User: How does a binder grip a site where greasy side chains lie among charged groups and exposed backbone? The target is a VapC family toxin from a type II toxin-antitoxin system of Acidocella sp., and the binder is a nanobody.

Target sequence: MVLLDTPSLLWWINRDNKLSPRALGAIEAERPGGEIIVSTLSAYQIARWVHEGRLELSMSPADWFARLQAAPEITLAPIDAPLALQAAPLPLAHAAARLLIAQARRLNCPLITQNPALAGAGLAKIIW

Starting nanobody: QVQLVESGGGLVQAGDSLRLSCAASGRDPNIAVAGWFRQALGKEREFVAVIVLRSGRLYYTDSVKGRFTISRDNAKNTVYLQMNSLKPEDTAVYYCARIAGIWSRDDRSPDKVNYWGQGTQVTVSS

In silico complex, binder last:
């Protein structure tokens, strides 16, 4: 299984070439097993970016995520209180980064991210 | 599939106005953004203006703000570019565009465009 950060999810869905070939290969390898993992943090981030006018979709964020959740290759990973508690002490500047790393650790899977702060931190396995 | 046809280009003098039209035929329910790009001789195609179809938000490249206005007519499936106070540096082929799926205002690359028109020439003489 692989966990996607929100930019990687968006680039993958949109077939964007900003997604590296190695990241694309790792994601596509998990398609048959339905083990492309998307955090529910991504629902918050996408809805927030749409609200701010930074990101635009052809449909509401709710409808967009309902279609994503229905895809057989996608598994949603929720954020719960134990995960939030495990994320809080992580030595990363941003809450989203702490939660995502904690989620990759709980799942014992690689994180797909271009973020250099996460790649350099040594806190989880990173694929890019 | 969507086909785009531009009209309204021409030769004008500096300070003049032109209105470009882009009629769309066919259908793609995933289109999120409609707009205009331009390409001057010897340069890469560049972002000019877009309208976000769901929200009505407008975005312009800095060099045209206050002079150009993008608008739409949903009944005619047409997008317009009103170009006022035209300058010689506005001389280019203008392309109508549609972007499907996901668009970020921070990524205005022509590589994000899914449907192009054939272009209309705008020439502004001094």
């Amino acid at each position: 299984m692989v966990l996607l950060d929100t930019p990687s999810l968006l680039w993958w869905i949109n077939r964007d070439n900003k997604l590296s070939p190695r990241a694309l290969g790792a994601i596509e390898a998990e398609r048959p097993g339905g083990e492309i993992i998307v955090s529910t943090l991504s629902a918050y981030q996408i809805a927030r970016w749409v609200h701010e006018g930074r990101l635009e979709l052809s449909m509401s964020p709710a409808d967009w995520f309902a279609r994503l959740q229905a895809a057989p290759e996608i598994t949603l990973a929720p954020i719960d209180a134990p995960l939030a508690l495990q994320a809080a002490p992580l030595p990363l500047a941003h809450a989203a980064a702490r939660l995502l790393i904690a989620q990759a650790r709980r799942l014992n899977c690689p994180l797909i991210t271009q973020n250099p702060a996460l790649a350099g931190a040594g806190l989880a396995k990173i694929i890019w | 599939q969507v086909q785009l046809v531009e009209s309204g280009g021409g030769l004008v003098q500096a300070g003049d106005s032109l209105r470009l039209s882009c009629a769309a035929s066919g259908r793609d329910p995933n289109i999120a953004v409609a707009g205009w790009f331009r390409q001057a001789l010897g340069k890469e195609r560049e972002f000019v203006a877009v309208i976000v179809l769901r929200s009505g938000r407008l975005y312009y490249t800095d060099s045209v703000k206050g002079r150009f206005t993008i608008s739409r007519d949903n009944a005619k499936n047409t997008v317009y570019l009103q170009m006022n106070s035209l300058k010689p540096e506005d001389t280019a082929v203008y392309y109508c565009a549609r972007i499907a799926g996901i668009w970020s205002r921070d990524d205005r690359s022509p590589d994000k465009v899914n449907y192009w028109g054939q272009g209309t020439q705008v020439t502004v003489s001094s």

Expert: It has to cover the nonpolar surface while giving partners to the polar groups it takes away from water. All structures and binding outcomes here come from computation, not experiment. Residues are numbered sequentially along each chain, not by an antibody scheme.

At the start, the binder's CDR3 loop pairs its backbone with target R54 and E56, rests I102 against target L10, N14, L55 and L57, and forms salt bridges with target D16 and K18. CDR1 and CDR2 meet the target between H51 and M59. Each mutant is made from, and compared with, the best design so far, called the working design.

User: Would the K112->R mutant outcompete the starting nanobody for the target?

Expert: Plausibly not; they are predicted to be evenly matched. In CDR3, K112 forms a salt bridge with target D16 but also lies near the positive target K18. Arginine only grazes D16 and loses the close approach to K18, so an attraction and a repulsion may disappear together. The starting nanobody remains the working design.

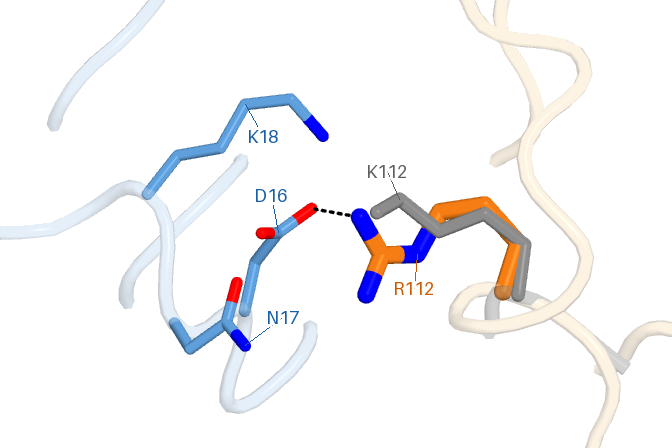
K112->R is shown near target D16, N17 and K18, with the old side chain gray, the new one orange and target residues blue. The close-ups each come from a single predicted structure, whose polar contacts are dashed; the discussion ignores those that don't recur across predictions.

User: Is it correct to say that S55->P outperforms the working design?

Expert: No, it is predicted to underperform badly. S55 in CDR2 only brushes target E56, yet the proline mutant cannot be placed reliably on the target. Proline restricts the backbone and removes its amide hydrogen, so it may distort the loop. Serine stays.

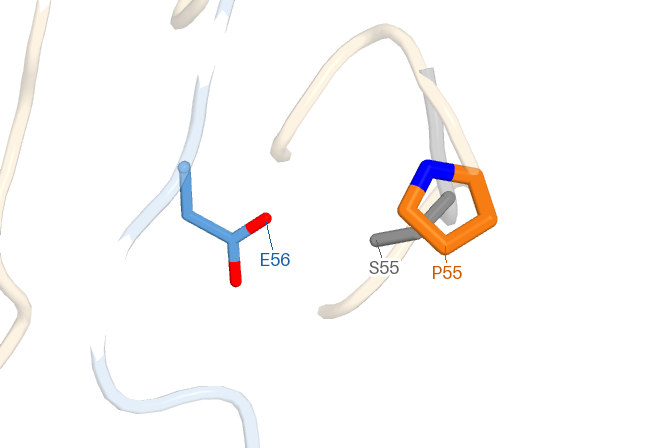
S55->P is shown beside target E56.

User: True or false: V33->A makes the nanobody a weaker binder.

Expert: True, predicted binding weakens. V33 in CDR1 has no consistent target contact, and the alanine mutant has no dependable binding orientation, so contacts do not explain the loss. The branched valine may help support the binder's own loops, and it is retained.

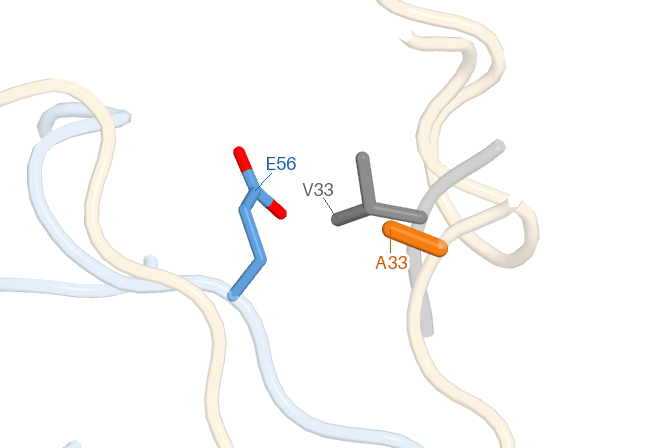
V33->A is shown with target E56.

User: Characterise the binding outcome of S104->F.

Expert: Predicted binding improves. S104 in CDR3 hydrogen-bonds to the backbone of target R54. Phenylalanine gives up that bond and lies against target L10, W11 and L55, while binder I102 loses its contact with L55. Covering this hydrophobic patch with a ring probably repays more than the hydrogen bond is worth. This mutant becomes the working design.

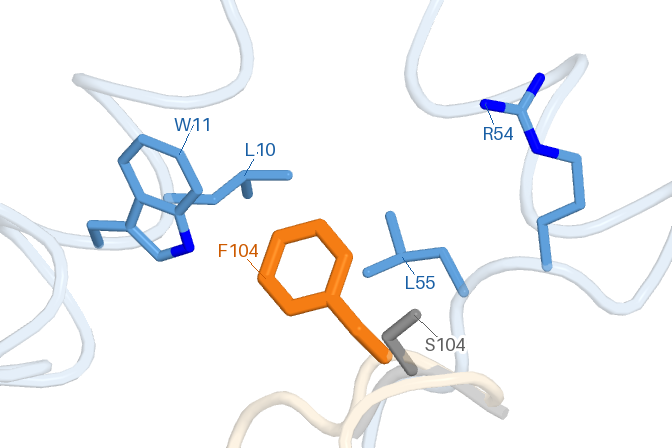
S104->F is shown among target L10, W11, R54 and L55.

User: What would you expect from R57->P/I102->V?

Expert: Expect much weaker binding. R57 in CDR2 hydrogen-bonds to the backbone of target H51 and touches G53. I102 in CDR3 now contacts target L10, I13, N14, L57 and W64, with a backbone hydrogen bond to N14. The mutant has no trustworthy bound structure. Proline might disturb CDR2, and the shorter valine might underfill the patch, but their effects cannot be separated. Neither mutation is kept.

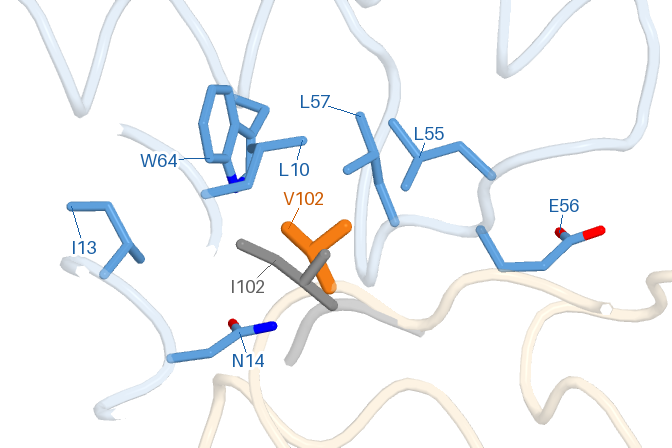
The I102->V mutation is shown with target L10, I13, N14, L57 and W64.

User: Tell me plainly whether V52->I/S55->D helps or harms binding.

Expert: It harms predicted binding severely. In CDR2, isoleucine rests on target E56 just as V52 does, while aspartate replaces the light touch of S55 with a negative charge near that glutamate. Binder R57 and Y59 lose their hydrogen bonds to the backbone of target H51 and G53, although I102 regains target L55. Charge repulsion and extra bulk are both plausible causes, and neither is isolated. Both mutations are dropped.

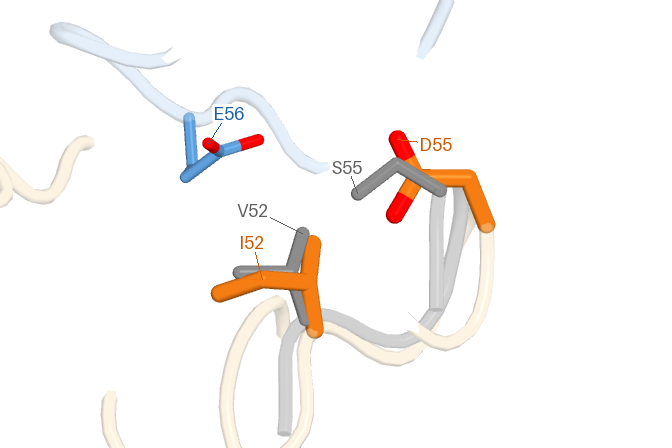
V52->I/S55->D is shown around target E56.

User: Would V33->N outcompete the working design?

Expert: No, it is predicted to lose by a wide margin. In this design V33 of CDR1 just skims target E56, and with asparagine the nanobody's placement becomes uncertain. Since both a smaller residue and a polar one fare poorly here, valine's nonpolar bulk may matter for the binder's own shape. It stays.

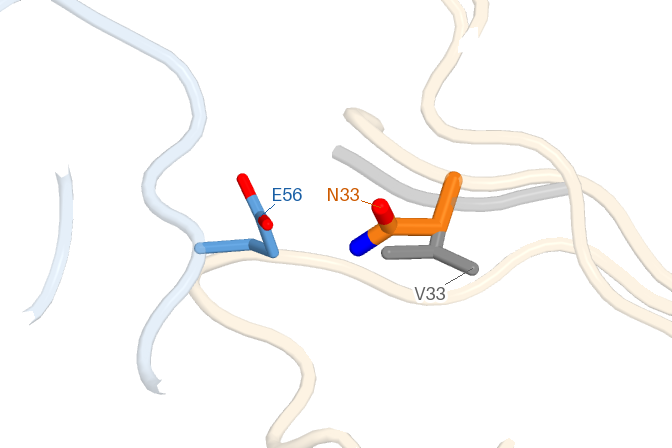
V33->N is shown near target E56, with the mutant laid onto the earlier design's pose.

User: Is it correct that A32->L outperforms the working design?

Expert: No, its modelled binding is weaker. A32 in CDR1 sits against target S58. Leucine also reaches target E56 and L57, and binder F104 picks up target W49. However, binder R54 loses target S60, and R57 and Y59 lose their hydrogen bonds to the target backbone. The larger side chain may lever CDR2 out of position, so extra contact in one place costs contact in another. Alanine is kept.

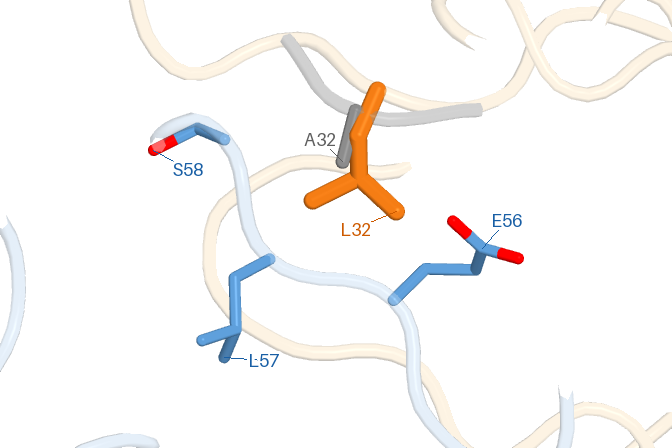
A32->L is shown against target E56, L57 and S58.

User: True or false: I102->F/K112->R makes the nanobody a weaker binder.

Expert: False, it is predicted to bind more strongly. In CDR3, F102 keeps isoleucine's contacts with target L10 and N14 but trades I13, L57 and W64 for W11 and L55. The backbone hydrogen bond to N14 now comes from binder A100, and F104 exchanges target W11 for W49. R112 preserves lysine's salt bridge with target D16.

Elsewhere, binder N30 gains a hydrogen bond to target S58, D107 is no longer close to the like-charged target D16, and R57 loses its bond to target H51. Two rings sharing the hydrophobic patch is a plausible explanation, since K112->R alone makes little difference in the starting nanobody, but I102->F is not tested alone. Both mutations enter the working design.

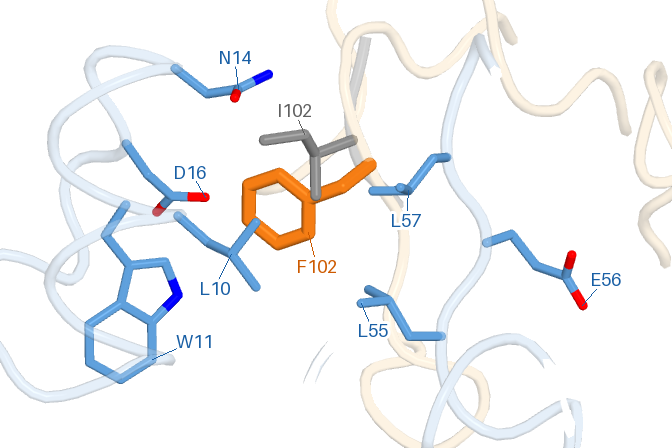
The I102->F mutation is shown with target L10, W11, N14, L55 and L57.

User: Characterise the outcome of Y59->N.

Expert: Predicted binding is impaired. Y59 in CDR2 makes only glancing contact with target G53 and E56 at this stage, and asparagine makes no lasting contact at all. Tyrosine's reach may help cover the edge of the interface, though such light contacts explain the loss only partly. Tyrosine stays.

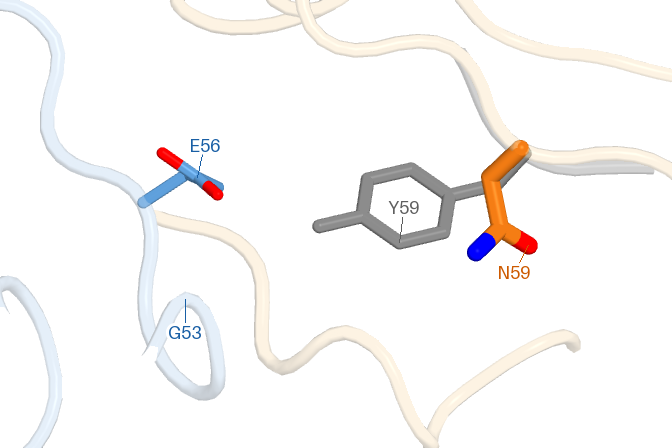
Y59->N is shown with target G53 and E56.

User: What would you expect if R54->I were applied to the binder?

Expert: Expect roughly unchanged binding. Binder R54 in CDR2 lies against target M59 and S60, and isoleucine keeps only M59. Binder A32 gains target L57 and Y59 gains a hydrogen bond to target E56, while A100 loses its bond to target N14. Contact with the methionine seems to need carbon atoms more than charge. The working design keeps arginine.

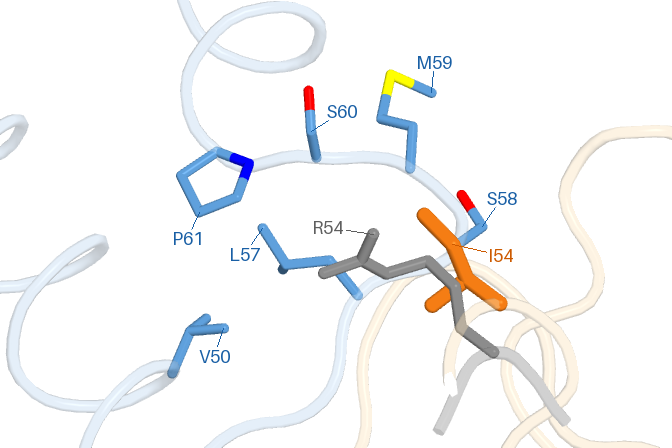
R54->I is shown near target V50 and the stretch from L57 to P61.

User: Tell me plainly whether V52->K helps or harms.

Expert: It does great harm to predicted binding. V52 in CDR2 presses against target E56, and the lysine mutant settles into no reliable arrangement. A nearby glutamate does not guarantee a salt bridge: the space may be too tight for a long side chain whose charge is costly to remove from water. The mutation is discarded.

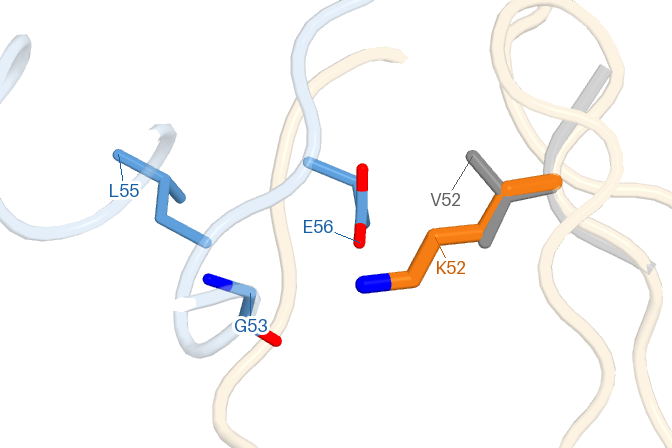
V52->K is shown with target G53, L55 and E56, with the mutant laid onto the earlier design's pose.

User: Would S55->R outcompete the working design?

Expert: Probably not; their computed binding is about equal. Where S55 in CDR2 hardly reaches target E56, arginine forms a salt bridge with it and a hydrogen bond to the backbone of target V50. Binder R54 also gains a bond to the backbone of target M59. The cost of ordering and desolvating a flexible arginine may cancel these gains. Serine remains.

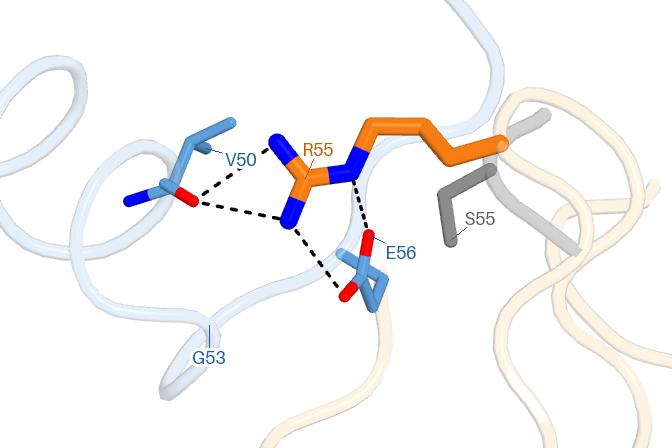
S55->R is shown with target V50, G53 and E56.

User: Is it correct to say that V52->A outperforms the working design?

Expert: Yes, it is predicted to bind more strongly. Like valine, alanine at this CDR2 position contacts target E56. Around it, binder V33 now rests on E56, S55 hydrogen-bonds to E56, and A32 reaches target L57. A smaller side chain probably lets its neighbours settle closer, which also fits the poor results with lysine and with the pair containing isoleucine. V52->A joins the working design.

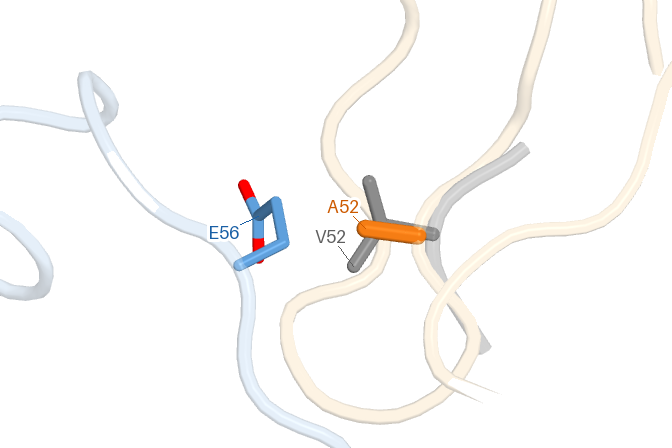
V52->A is shown beside target E56.

User: True or false: R54->K makes the nanobody a weaker binder.

Expert: False; its predicted binding barely shifts. Arginine at this CDR2 position touches target M59 and S60, whereas lysine, like isoleucine, touches only M59. The S60 contact therefore looks dispensable. The working design is unchanged.

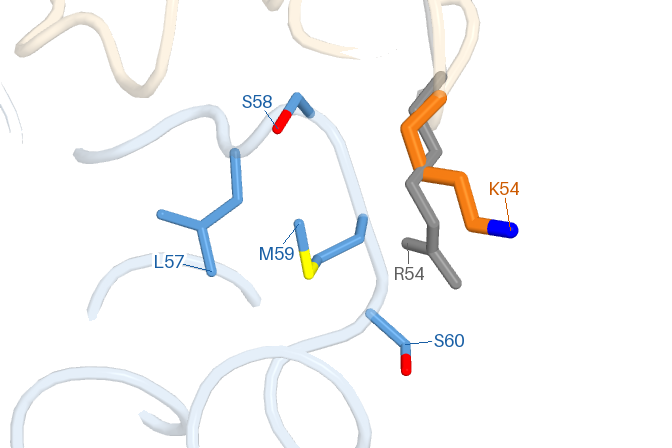
R54->K is shown along target L57, S58, M59 and S60.

User: Which design comes out best overall?

Expert: The one carrying V52->A/I102->F/S104->F/K112->R. It is predicted to bind far better than the starting nanobody, and its interface is modelled with confidence.

Final sequence: QVQLVESGGGLVQAGDSLRLSCAASGRDPNIAVAGWFRQALGKEREFVAVIALRSGRLYYTDSVKGRFTISRDNAKNTVYLQMNSLKPEDTAVYYCARIAGFWFRDDRSPDRVNYWGQGTQVTVSS

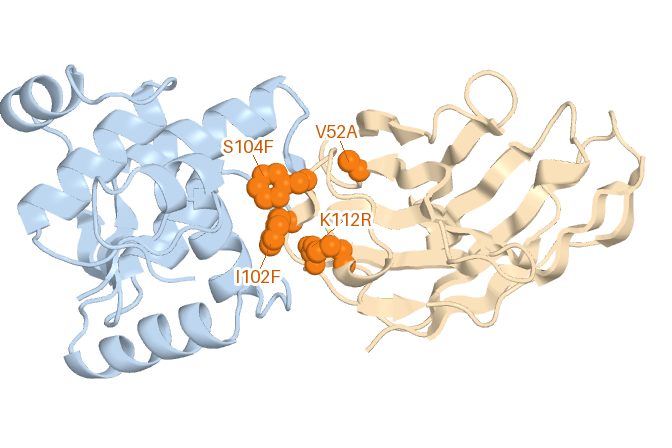
The whole final complex is shown with the target pale blue, the binder pale orange and the side chains that differ from the start as orange spheres.

User: What does this target want from a binder?

Expert: The predictions favor aromatic side chains at binder positions 102 and 104, covering target L10, W11, W49 and L55, with the most direct evidence for F104. Alongside them, binder G101, W103 and R105 pair backbone to backbone with target S58, E56 and R54. Binder D107 forms a salt bridge with target K18, and either lysine or arginine at 112 can meet target D16.

Around target E56, the predictions favor a close fit: a small alanine at binder position 52, valine at 33, hydrogen bonds from S55 and Y59, and a salt bridge from R57. Alanine suits position 32, against target L57 and S58. Binder position 54 is more tolerant, since arginine, lysine and isoleucine all reach target M59.

They disfavor leucine at 32, lysine at 52, alanine or asparagine at 33, proline at 55 and asparagine at 59. The pairs R57->P/I102->V and V52->I/S55->D are also best avoided, though the blame within each is unresolved. Added contacts, even a salt bridge, do not by themselves improve predicted binding. The gains appear to come from covering the hydrophobic patch and leaving room for the binder's loops to close around target E56.